# Reshaping an antibody against a Kazal-like domain

Our target was a Kazal-like domain-containing protein from Bacteroidota.

Target sequence: MKKISAVFILLSIITFSSCSKYKNDGCIDEKRIKENAPCNKMLLPVCGCNGKTYGNACVAENAGVLSWKEGKCN

Starting antibody Fv, with heavy chain (HC) and light chain (LC) each numbered sequentially: VH: EVQLVESGGGLVQPKGSLKLSCAASGFTFSKYSMNWVRQAPGKGLEWVARIKPKRKDYATYYADSVKDRFTISRDDSQSMLYLQMNNLKTEDTAMYYCVREEPVILFFGVTTTFAYWGQGTLVTVSA VL: DIQMTQSTSSLSASLGDRVTISCRASQDISDFLNWYQQKPDGTVKVLIYYADNLQSGVPSRFSGSGSGTDYSLTISNLEQEDIATYFCQQSFNNYPTFGGGTKLEIK

Predicted starting complex, target first:
């Protein structure tokens, strides 16, 4: 109930470290988050360990995601 | 409700000092980068300084116009942001705004906006 | 230091008009560009972020476009409440800078 899904990251980022699973210490490292750090815009989607799809690995890394697989999340 | 309330503005002579405060409420202050932005009368907006949260070791950044004269700091236990202004110049006359930086995670980038602004506190530097 | 230039400092238009406000960066900022509205009472709010994303609660008559060094804010169907000064701001690095502002007046 008090856990916040990845969908709410856009509205309440202060409460987010993970998506719908609410496990941030296993996937998101807040010390690795890099705001305002450009990535190329090559569309090579990855699925983060938090169940969120990123446009490429650079974006996932800048979001603090510790691991991902190639391809969109299901 | 997010609230940012600046205080400490006033009239000061050139080469004087002044310390601004910003009281924050309605959010977890310690998780956000905080900024000072100023606006001289009849002029545009000018970013002054940024302080990042503890997860980024409280890193600070300054506009060239204020570097080595101004010091940004924060007290997370009291939810307070500060700006120590030394060696003030007439060019420092402005409304000073406390601003919470909002992170935004997008499909193709991680960026920020200046989403929440206080009402400002006026600093006048005049002989 | 990344310089942001809004070549038009003031603009006058009629209700219902479509206006475009330009912003140019001194280097490629890779869509790290925000637009702000400052009302006459001094209050500031975000309109557009990351070049073309509409902030929640902002009317859809506002839109952003551009890339690289050249960016634009478009206001369609101008309303009385749109009297304000508009600023672009780059968020490319840890040293944000604003454009000089474009003051919009409605006849």
């Amino acid at each position: 109930m008090k856990k916040i899904s990845a969908v709410f990251i856009l509205l309440s980022i202060i409460t987010f470290s993970s998506c719908s699973k609410y496990k941030n210490d296993g996937c998101i490292d807040e010390k690795r988050i890099k705001e305002n750090a450009p990535c190329n815009k090559m569309l090579l989607p990855v699925c983060g360990c938090n169940g969120k799809t990123y446009g490429n690995a650079c974006v996932a890394e800048n979001a603090g995601v510790l691991s991902w697989k190639e391809g969109k999340c299901n | 409700e997010v609230q940012l309330v600046e205080s400490g503005g006033g009239l000061v002579q050139p080469k004087g000092s002044l310390k601004l405060s910003c009281a924050a409420s309605g959010f977890t202050f310690s998780k956000y980068s905080m900024n000072w932005v100023r606006q001289a009368p009849g002029k545009g907006l000018e970013w002054v300084a940024r302080i990042k949260p503890k997860r980024k070791d409280y890193a600070t950044y300054y506009a060239d116009s204020v570097k080595d004269r101004f010091t940004i700091s924060r007290d997370d236990s009291q939810s307070m942001l500060y700006l120590q202004m030394n060696n003030l110049k007439t060019e420092d006359t402005a409304m000073y705004y406390c601003v919470r930086e909002e992170p935004v995670i997008l499909f193709f980038g991680v960026t920020t906006t200046f989403a929440y602004w206080g009402q400002g506190t006026l600093v006048t530097v005049s002989a | 230091d990344i310089q942001m230039t809004q070549s038009t400092s003031s603009l006058s238009a009629s209700l219902g008009d479509r206006v475009t406000i330009s912003c140019r960066a001194s280097q490629d900022i890779s869509d790290f560009l925000n637009w702000y509205q400052q009302k006459p009472d001094g209050t500031v709010k975000v309109l557009i972020y990351y070049a073309d994303n509409l902030q929640s609660g902002v009317p859809s008559r506002f839109s952003g476009s551009g890339s690289g060094t050249d960016y634009s804010l478009t206001i369609s169907n101008l309303e009385q409440e749109d009297i304000a000064t508009y600023f672009c701001q780059q968020s490319f690095n840890n040293y944000p800078t604003f454009g000089g502002g474009t003051k919009l007046e409605i006849k």

Every structure and binding outcome here came from a model, and none was measured.

## 1. HC Y32L/I105W/F108Y

Let's begin in the heavy chain; residues without an HC or LC label belong to the target. HC Tyr32, in CDR-H1, had no lasting contact. In CDR-H3, HC Ile105 rested against Ala63 and HC Phe108 grazed Val59, both on a target helix.

Swapping in these mutations left a weaker predicted binder than the starting design. HC Trp105 added Ile33, HC Tyr108 lay against Lys41 and Gly55, and HC Leu32 stayed clear. Those extra contacts did not explain the decline.

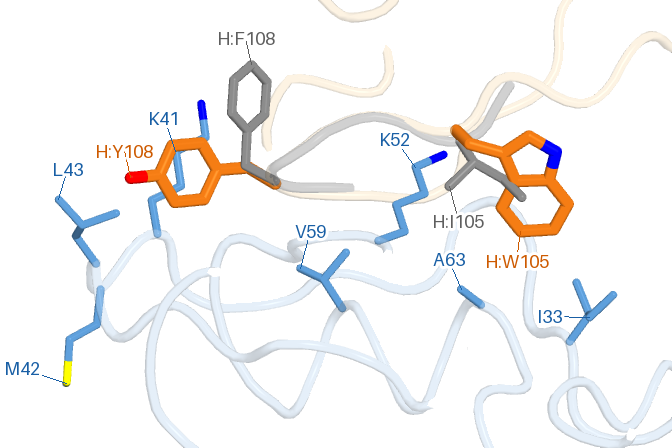
HC F108Y and I105W near target Ile33, Lys41, Val59 and Ala63, with old side chains gray, new ones orange and target residues blue. The close-ups each come from a single predicted structure, whose polar contacts are dashed; the text goes by what most predictions agree on, which may be fewer bonds.

## 2. HC L106K and LC S30E/S91R

Back on the starting design, these positions had only glancing contacts: HC Leu106 with Val59, LC Ser30 with Pro38 and Lys41, and LC Ser91 with Asn36.

With these mutations, predicted affinity decreased. LC Glu30 leaned on Pro38, LC Arg91 leaned on Asn36, and HC Lys106 skimmed Tyr54 and Val59. None of the new charges found a salt bridge, so they may have shed water without compensation.

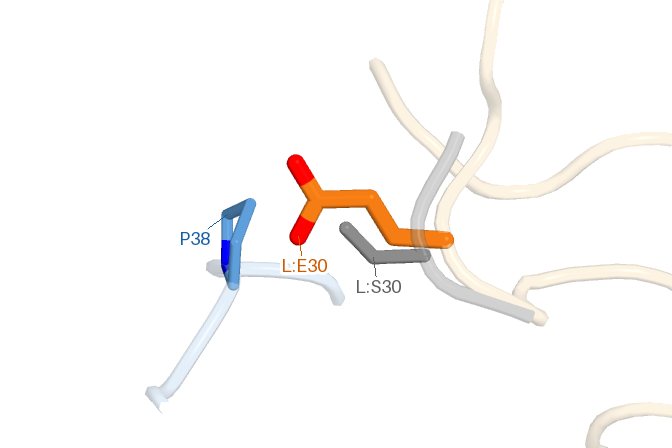
LC S30E beside target Pro38.

## 3. LC F32R

LC Phe32, in CDR-L1, laid its ring against Asn36 and Pro38 in a target loop.

Carrying arginine there, the binder formed a far weaker modelled interaction than the starting design. It kept Pro38 but lost Asn36. A flexible, charged side chain was probably a poor substitute for a flat ring against this uncharged stretch.

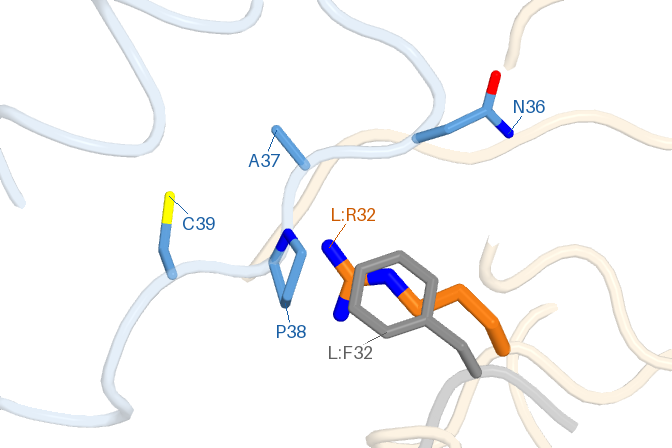
LC F32R with target Asn36, Ala37, Pro38 and Cys39.

## 4. HC K54Y and LC P96A

Neither HC Lys54, in CDR-H2, nor LC Pro96, in CDR-L3, was in regular contact with the target.

According to the prediction, this pair made the binder better at holding the target, and it became the best design so far. The replacements made no lasting contact either. An indirect effect on loop shape was possible, but the contacts offered no explanation.

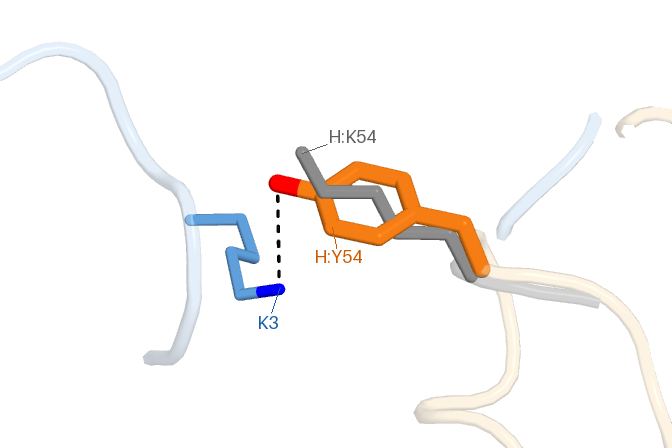
HC K54Y with target Lys3, the old binder laid onto the new pose.

## 5. LC N93G

LC Asn93, in CDR-L3, only brushed Asn36.

Swapping in glycine gave a stronger predicted binder, and we carried it forward. LC Gly93 made a backbone-to-backbone hydrogen bond with Asn36. LC Ser91 also gained a hydrogen bond to Asn36, and HC Lys31 formed a salt bridge with Glu30. Removing the asparagine seemed to let the main chain settle against the target loop.

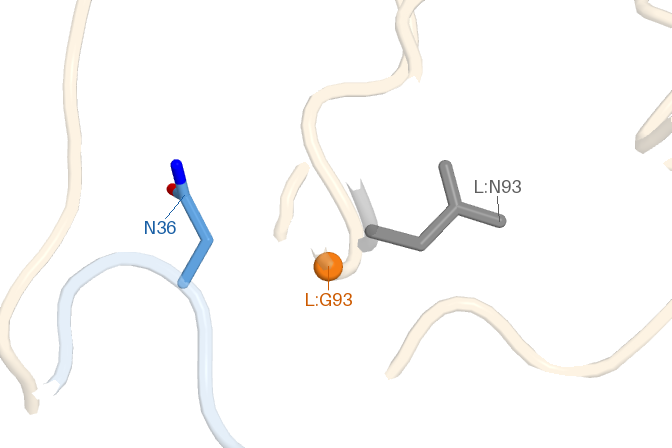
LC N93G beside target Asn36, the old binder laid onto the new pose.

## 6. HC F107I/T112L and LC F92M

HC Phe107 covered Leu43, Tyr54 and Gly55, with a backbone hydrogen bond to Gly55. HC Thr112 sat against Glu35 and Asn36, bonding to Asn36 through both backbone and side chain. LC Phe92 touched Pro38.

Here, predicted affinity fell sharply, and we kept variant 5. HC Ile107 retained only its backbone bond, HC Leu112 lacked the hydroxyl that had bonded to Asn36, and LC Met92 still met Pro38. The LC Ser91 bond to Asn36 and the HC Ile105 contact with Ala63 also went. Losing both ring packing and hydrogen bonds probably added up.

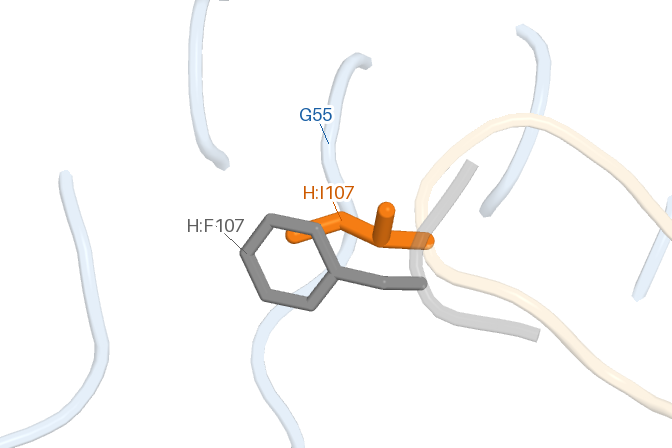
HC F107I beside target Gly55, the old binder laid onto the new pose.

## 7. HC S30K/P103G

HC Ser30, in CDR-H1, stood clear of the target, while HC Pro103, in CDR-H3, grazed Glu35.

Carrying this pair, the binder roughly matched the best design so far in modelled strength, so we did not adopt it. HC Lys30 found no partner, and HC Gly103 still grazed Glu35. The salt bridge from HC Lys31 to Glu30 disappeared, suggesting it contributed little.

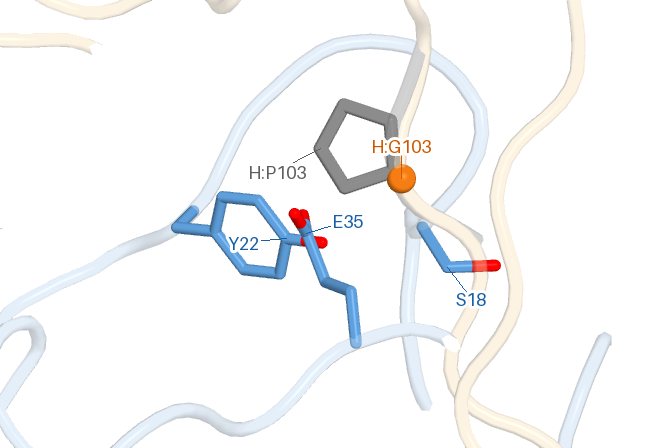
HC P103G near target Ser18, Tyr22 and Glu35, the old binder laid onto the new pose.

## 8. HC P103G/I105D/G109F

Within CDR-H3, HC Pro103 skimmed Glu35, HC Ile105 rested on Ala63, and HC Gly109 skimmed Val59.

According to the prediction, these mutations made the binder much worse at holding the target. Yet HC Asp105 kept Ala63, formed a salt bridge with Lys52, and hydrogen-bonded to Lys52 and Tyr54 on the target's strand. HC Phe109 hardly reached Val59, and HC Gly103 lost touch. Partly burying a charge, or forcing a ring into a glycine's place, may have outweighed the new bonds.

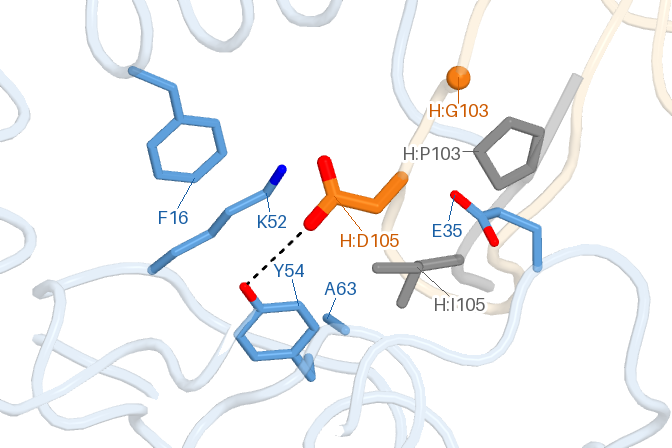
HC I105D and P103G with target Glu35, Lys52, Tyr54 and Ala63.

## 9. LC D31M/Y50I

Both positions faced Lys41. LC Asp31, in CDR-L1, formed a salt bridge with it, and LC Tyr50, in CDR-L2, touched it lightly.

Swapping in these hydrophobic residues left a far weaker predicted binder. LC Met31 only brushed Lys41, and LC Ile50 fell out of contact. Taking away the lysine's charge partner was a likely cause, though the pair was not tested separately.

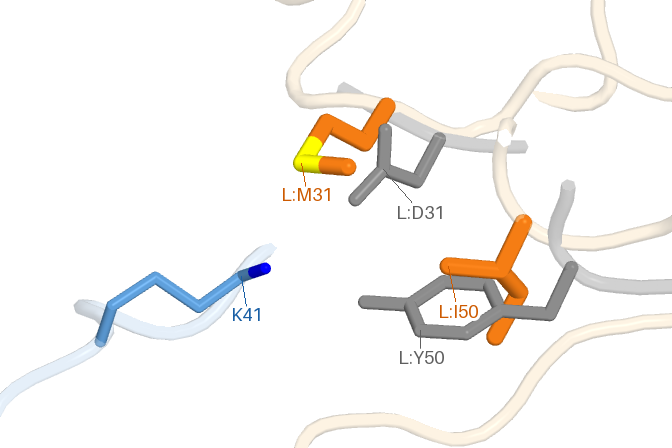
LC D31M and Y50I around target Lys41.

## 10. HC F108Y/V110I and LC F92Y

By now HC Phe108 lay against Lys41, Leu43 and Gly55. HC Val110 nestled among Glu35, Asn62 and Ala63, with a backbone hydrogen bond to Asn36, and LC Phe92 touched Pro38.

With these small enlargements, predicted affinity went down. HC Ile110 and LC Tyr92 kept their predecessors' contacts, while HC Tyr108 traded Gly55 for Ile4. HC Ile105 lost Ala63, and HC Glu101 came close to the like-charged Glu35. The extra bulk may have disturbed a snug fit.

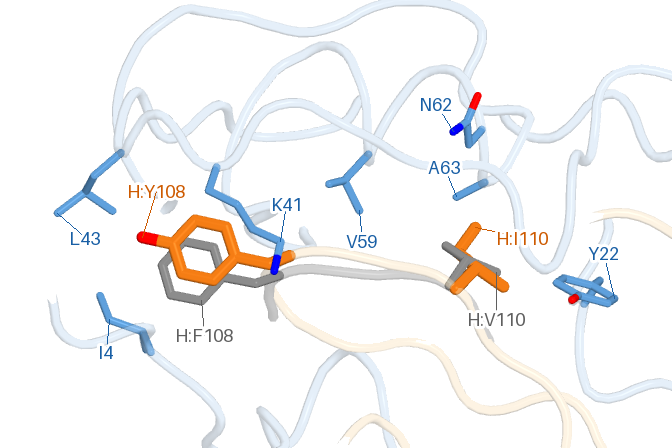
HC V110I and F108Y near target Lys41, Leu43, Asn62 and Ala63, the old binder laid onto the new pose.

## 11. HC F107D and LC F32Y

HC Phe107 covered Leu43, Tyr54 and Gly55, while LC Phe32 now spanned Asn36, Ala37 and Pro38.

Carrying these mutations, the binder formed a much weaker modelled interaction than the best design so far. HC Asp107 held only the backbone bond to Gly55. LC Tyr32 gained a hydrogen bond to the Ala37 backbone but lost Pro38. A short, charged side chain likely could not replace a ring on the largely nonpolar patch around Leu43.

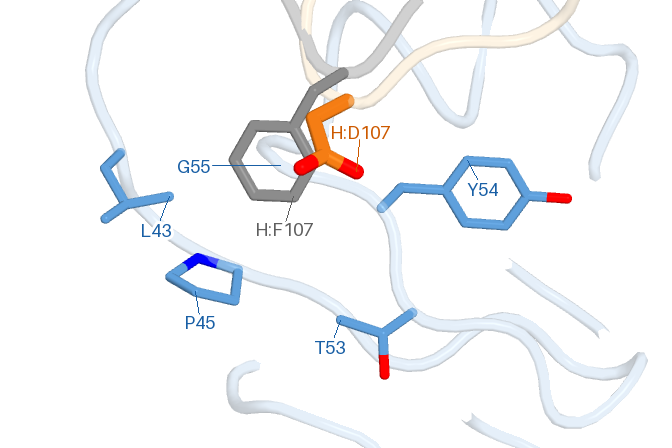
HC F107D with target Leu43, Tyr54 and Gly55.

## 12. HC R55Q/V110W and LC F32Y

HC Arg55, in CDR-H2, leaned on Glu30, hydrogen-bonded to its backbone and formed a salt bridge with Glu35. HC Val110 sat among Glu35, Asn62 and Ala63, and LC Phe32 lay along Asn36 to Pro38.

According to the prediction, this combination held the target far less well. The model could not place the binder reliably, so we had no contacts to interpret. Tryptophan may have been too large for the valine's niche, but that remained a guess.

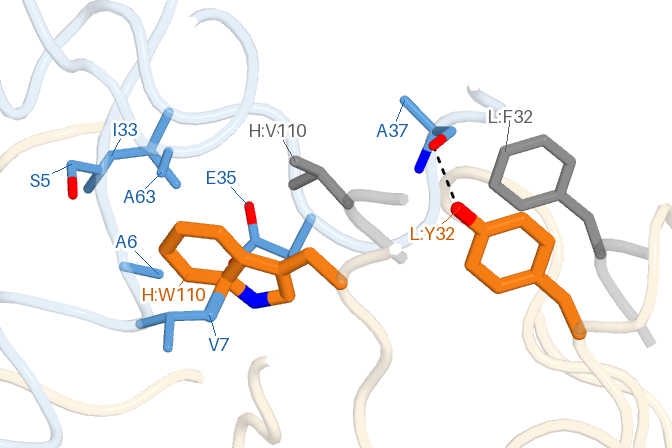
HC V110W and LC F32Y with target Ile33, Glu35, Ala37 and Ala63.

## 13. HC V110E and LC S91P

HC Val110 lay beside Glu35 and bonded to the Asn36 backbone. LC Ser91 hydrogen-bonded to Asn36 through both its backbone and its side chain.

Swapping in this pair produced a far weaker predicted binder, again with no trustworthy arrangement of the complex. Glutamate would have put a negative charge near Glu35, and proline has neither a hydroxyl nor a backbone NH to offer. Either could have unsettled the interface.

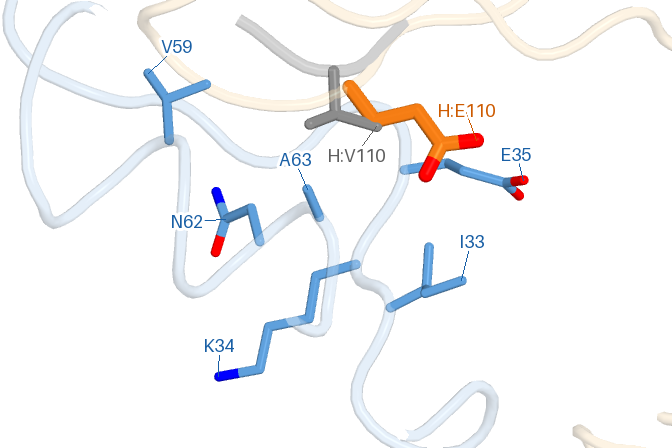
HC V110E near target Glu35, Asn62 and Ala63, the variant laid onto the earlier design's pose.

## 14. HC F107I and LC S30D/Y50S

HC Phe107 spread across Leu43, Tyr54 and Gly55. LC Ser30 just reached Pro38, and LC Tyr50 just reached Lys41.

With these mutations, predicted affinity dropped steeply. HC Ile107 held Gly55 but missed Leu43 and Tyr54. LC Asp30 merely skirted Pro38, Cys39 and Lys41, and LC Ser50 lost contact. As in variants 6 and 11, the missing ring at HC position 107 was a plausible cause.

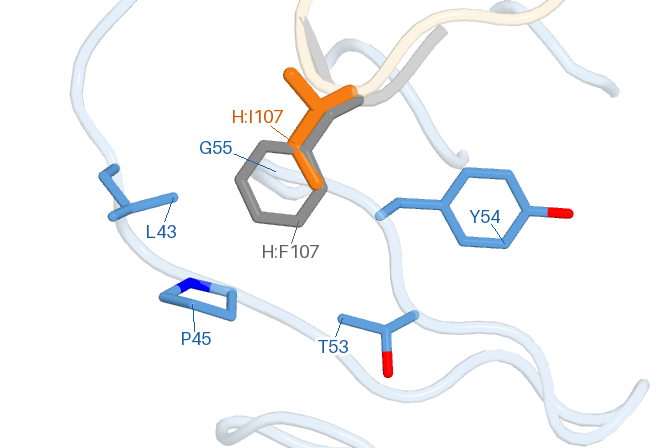
HC F107I with target Leu43, Tyr54 and Gly55.

## 15. HC P103G/G109A and LC G93L

HC Pro103 and HC Gly109 lightly touched Glu35 and Val59, respectively. LC Gly93 made its backbone hydrogen bond with Asn36.

Carrying these mutations, the binder formed a stronger modelled interaction and became the best design so far. The HC replacements kept the same faint contacts, while LC Leu93 preserved the backbone bond and added nonpolar contact with Ala37. That may have helped, although it was not isolated. Evidently the bond did not require glycine.

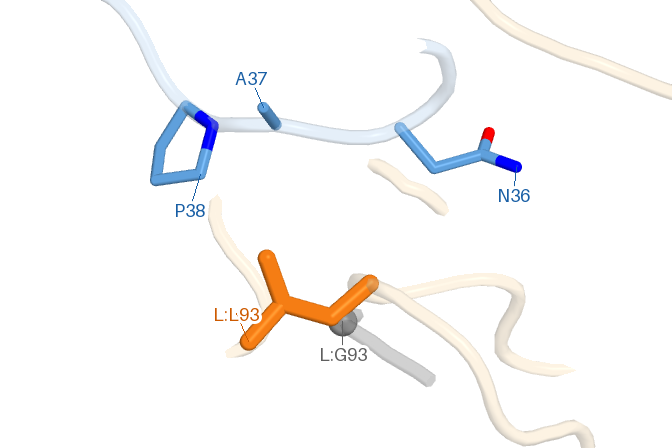
LC G93L with target Asn36, Ala37 and Pro38.

## 16. HC G103I

The newly installed HC Gly103 only grazed Glu35.

According to the prediction, isoleucine made the binder no better or worse at holding the target, so glycine stayed. HC Ile103 just skimmed Ile33 and Glu35. This position appeared too peripheral for its side chain to matter much.

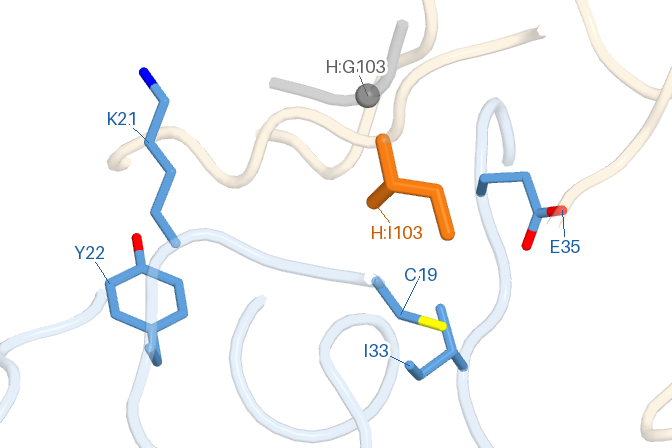
HC G103I near target Tyr22, Ile33 and Glu35.

## 17. HC R55P

HC Arg55 still lay against Glu30, bonded to its backbone and paired with Glu35.

Swapping in proline left an about equally good predicted binder, and we kept the arginine. The hydrogen bond and salt bridge vanished, but HC Pro55 rested against helical Glu30 and Lys31. HC Lys56 also settled against Lys31, and HC Ile105 against Lys52. The new packing may have compensated, or the arginine's bonds may have been worth little.

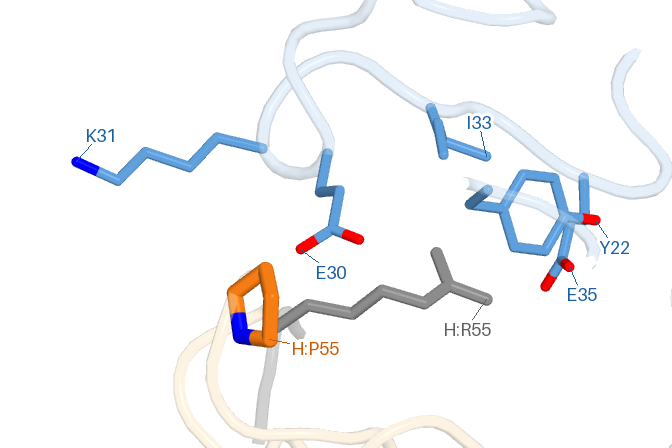
HC R55P with target Glu30, Lys31 and Glu35.

## 18. LC F32G

LC Phe32 covered Asn36, Ala37 and Pro38.

Without that ring, predicted affinity decreased. LC Gly32 made no lasting contact, and the binder shifted on the target. HC Thr111 and HC Thr112 each lost a hydrogen bond to Asn36, and HC Ile105 left Tyr54. The ring thus seemed to help position the heavy chain as well.

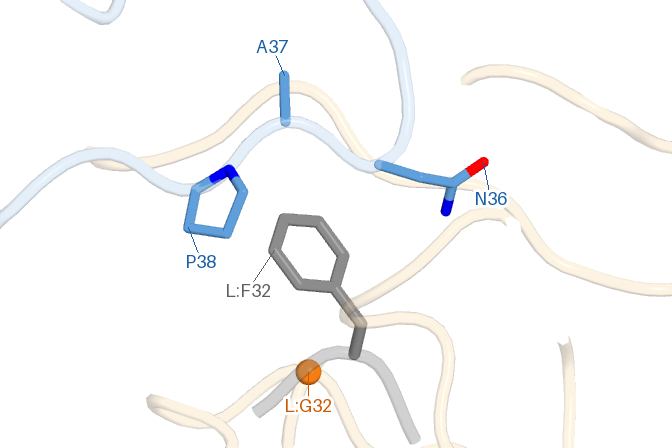
LC F32G with target Asn36, Ala37 and Pro38.

## What this target wanted

The best design overall was variant 15, carrying HC K54Y/P103G/G109A and LC N93L/P96A relative to the start. Its predicted binding was far better than the starting design's, and its interface was modelled with confidence.

Final sequence: VH: EVQLVESGGGLVQPKGSLKLSCAASGFTFSKYSMNWVRQAPGKGLEWVARIKPYRKDYATYYADSVKDRFTISRDDSQSMLYLQMNNLKTEDTAMYYCVREEGVILFFAVTTTFAYWGQGTLVTVSA VL: DIQMTQSTSSLSASLGDRVTISCRASQDISDFLNWYQQKPDGTVKVLIYYADNLQSGVPSRFSGSGSGTDYSLTISNLEQEDIATYFCQQSFLNYATFGGGTKLEIK

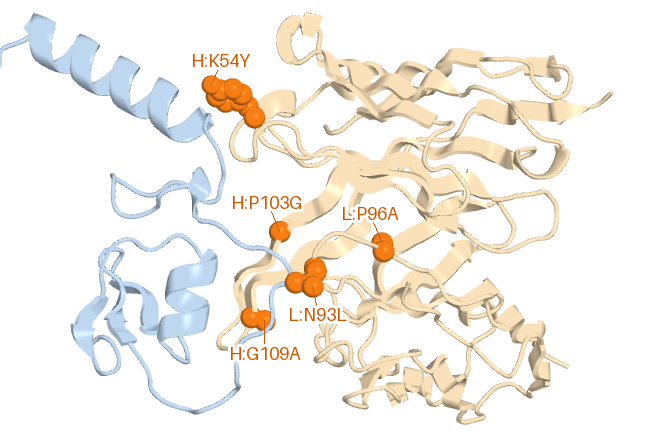
The final complex, with the target pale blue, the binder pale orange and side chains that differ from the start as orange spheres.

So what should we take away? The predictions favored surrounding the target loop at Asn36 with hydrogen bonds, from the small hydroxyl side chains of HC Thr111, HC Thr112 and LC Ser91 and from the backbones of HC Val110 and LC Leu93. Beside that network, they favored nonpolar cover for Ala37 and Pro38 from LC Phe32, LC Phe92 and LC Leu93.

They also favored aromatic rings at HC positions 107 and 108 over Leu43 and Gly55, compact hydrophobic residues at HC positions 105 and 110 against Ala63, and LC Asp31 with LC Tyr50 facing Lys41. Many of these preferences rested on combined mutations, whereas the need for LC Phe32 was tested directly. HC positions 55 and 103 looked more forgiving.

The predictions argued against stripping the rings from HC Phe107 or LC Phe32, putting bulk or charge at HC position 110, and leaving Lys41 without an acidic partner. New contacts alone, even a salt bridge, were no guarantee of better predicted binding.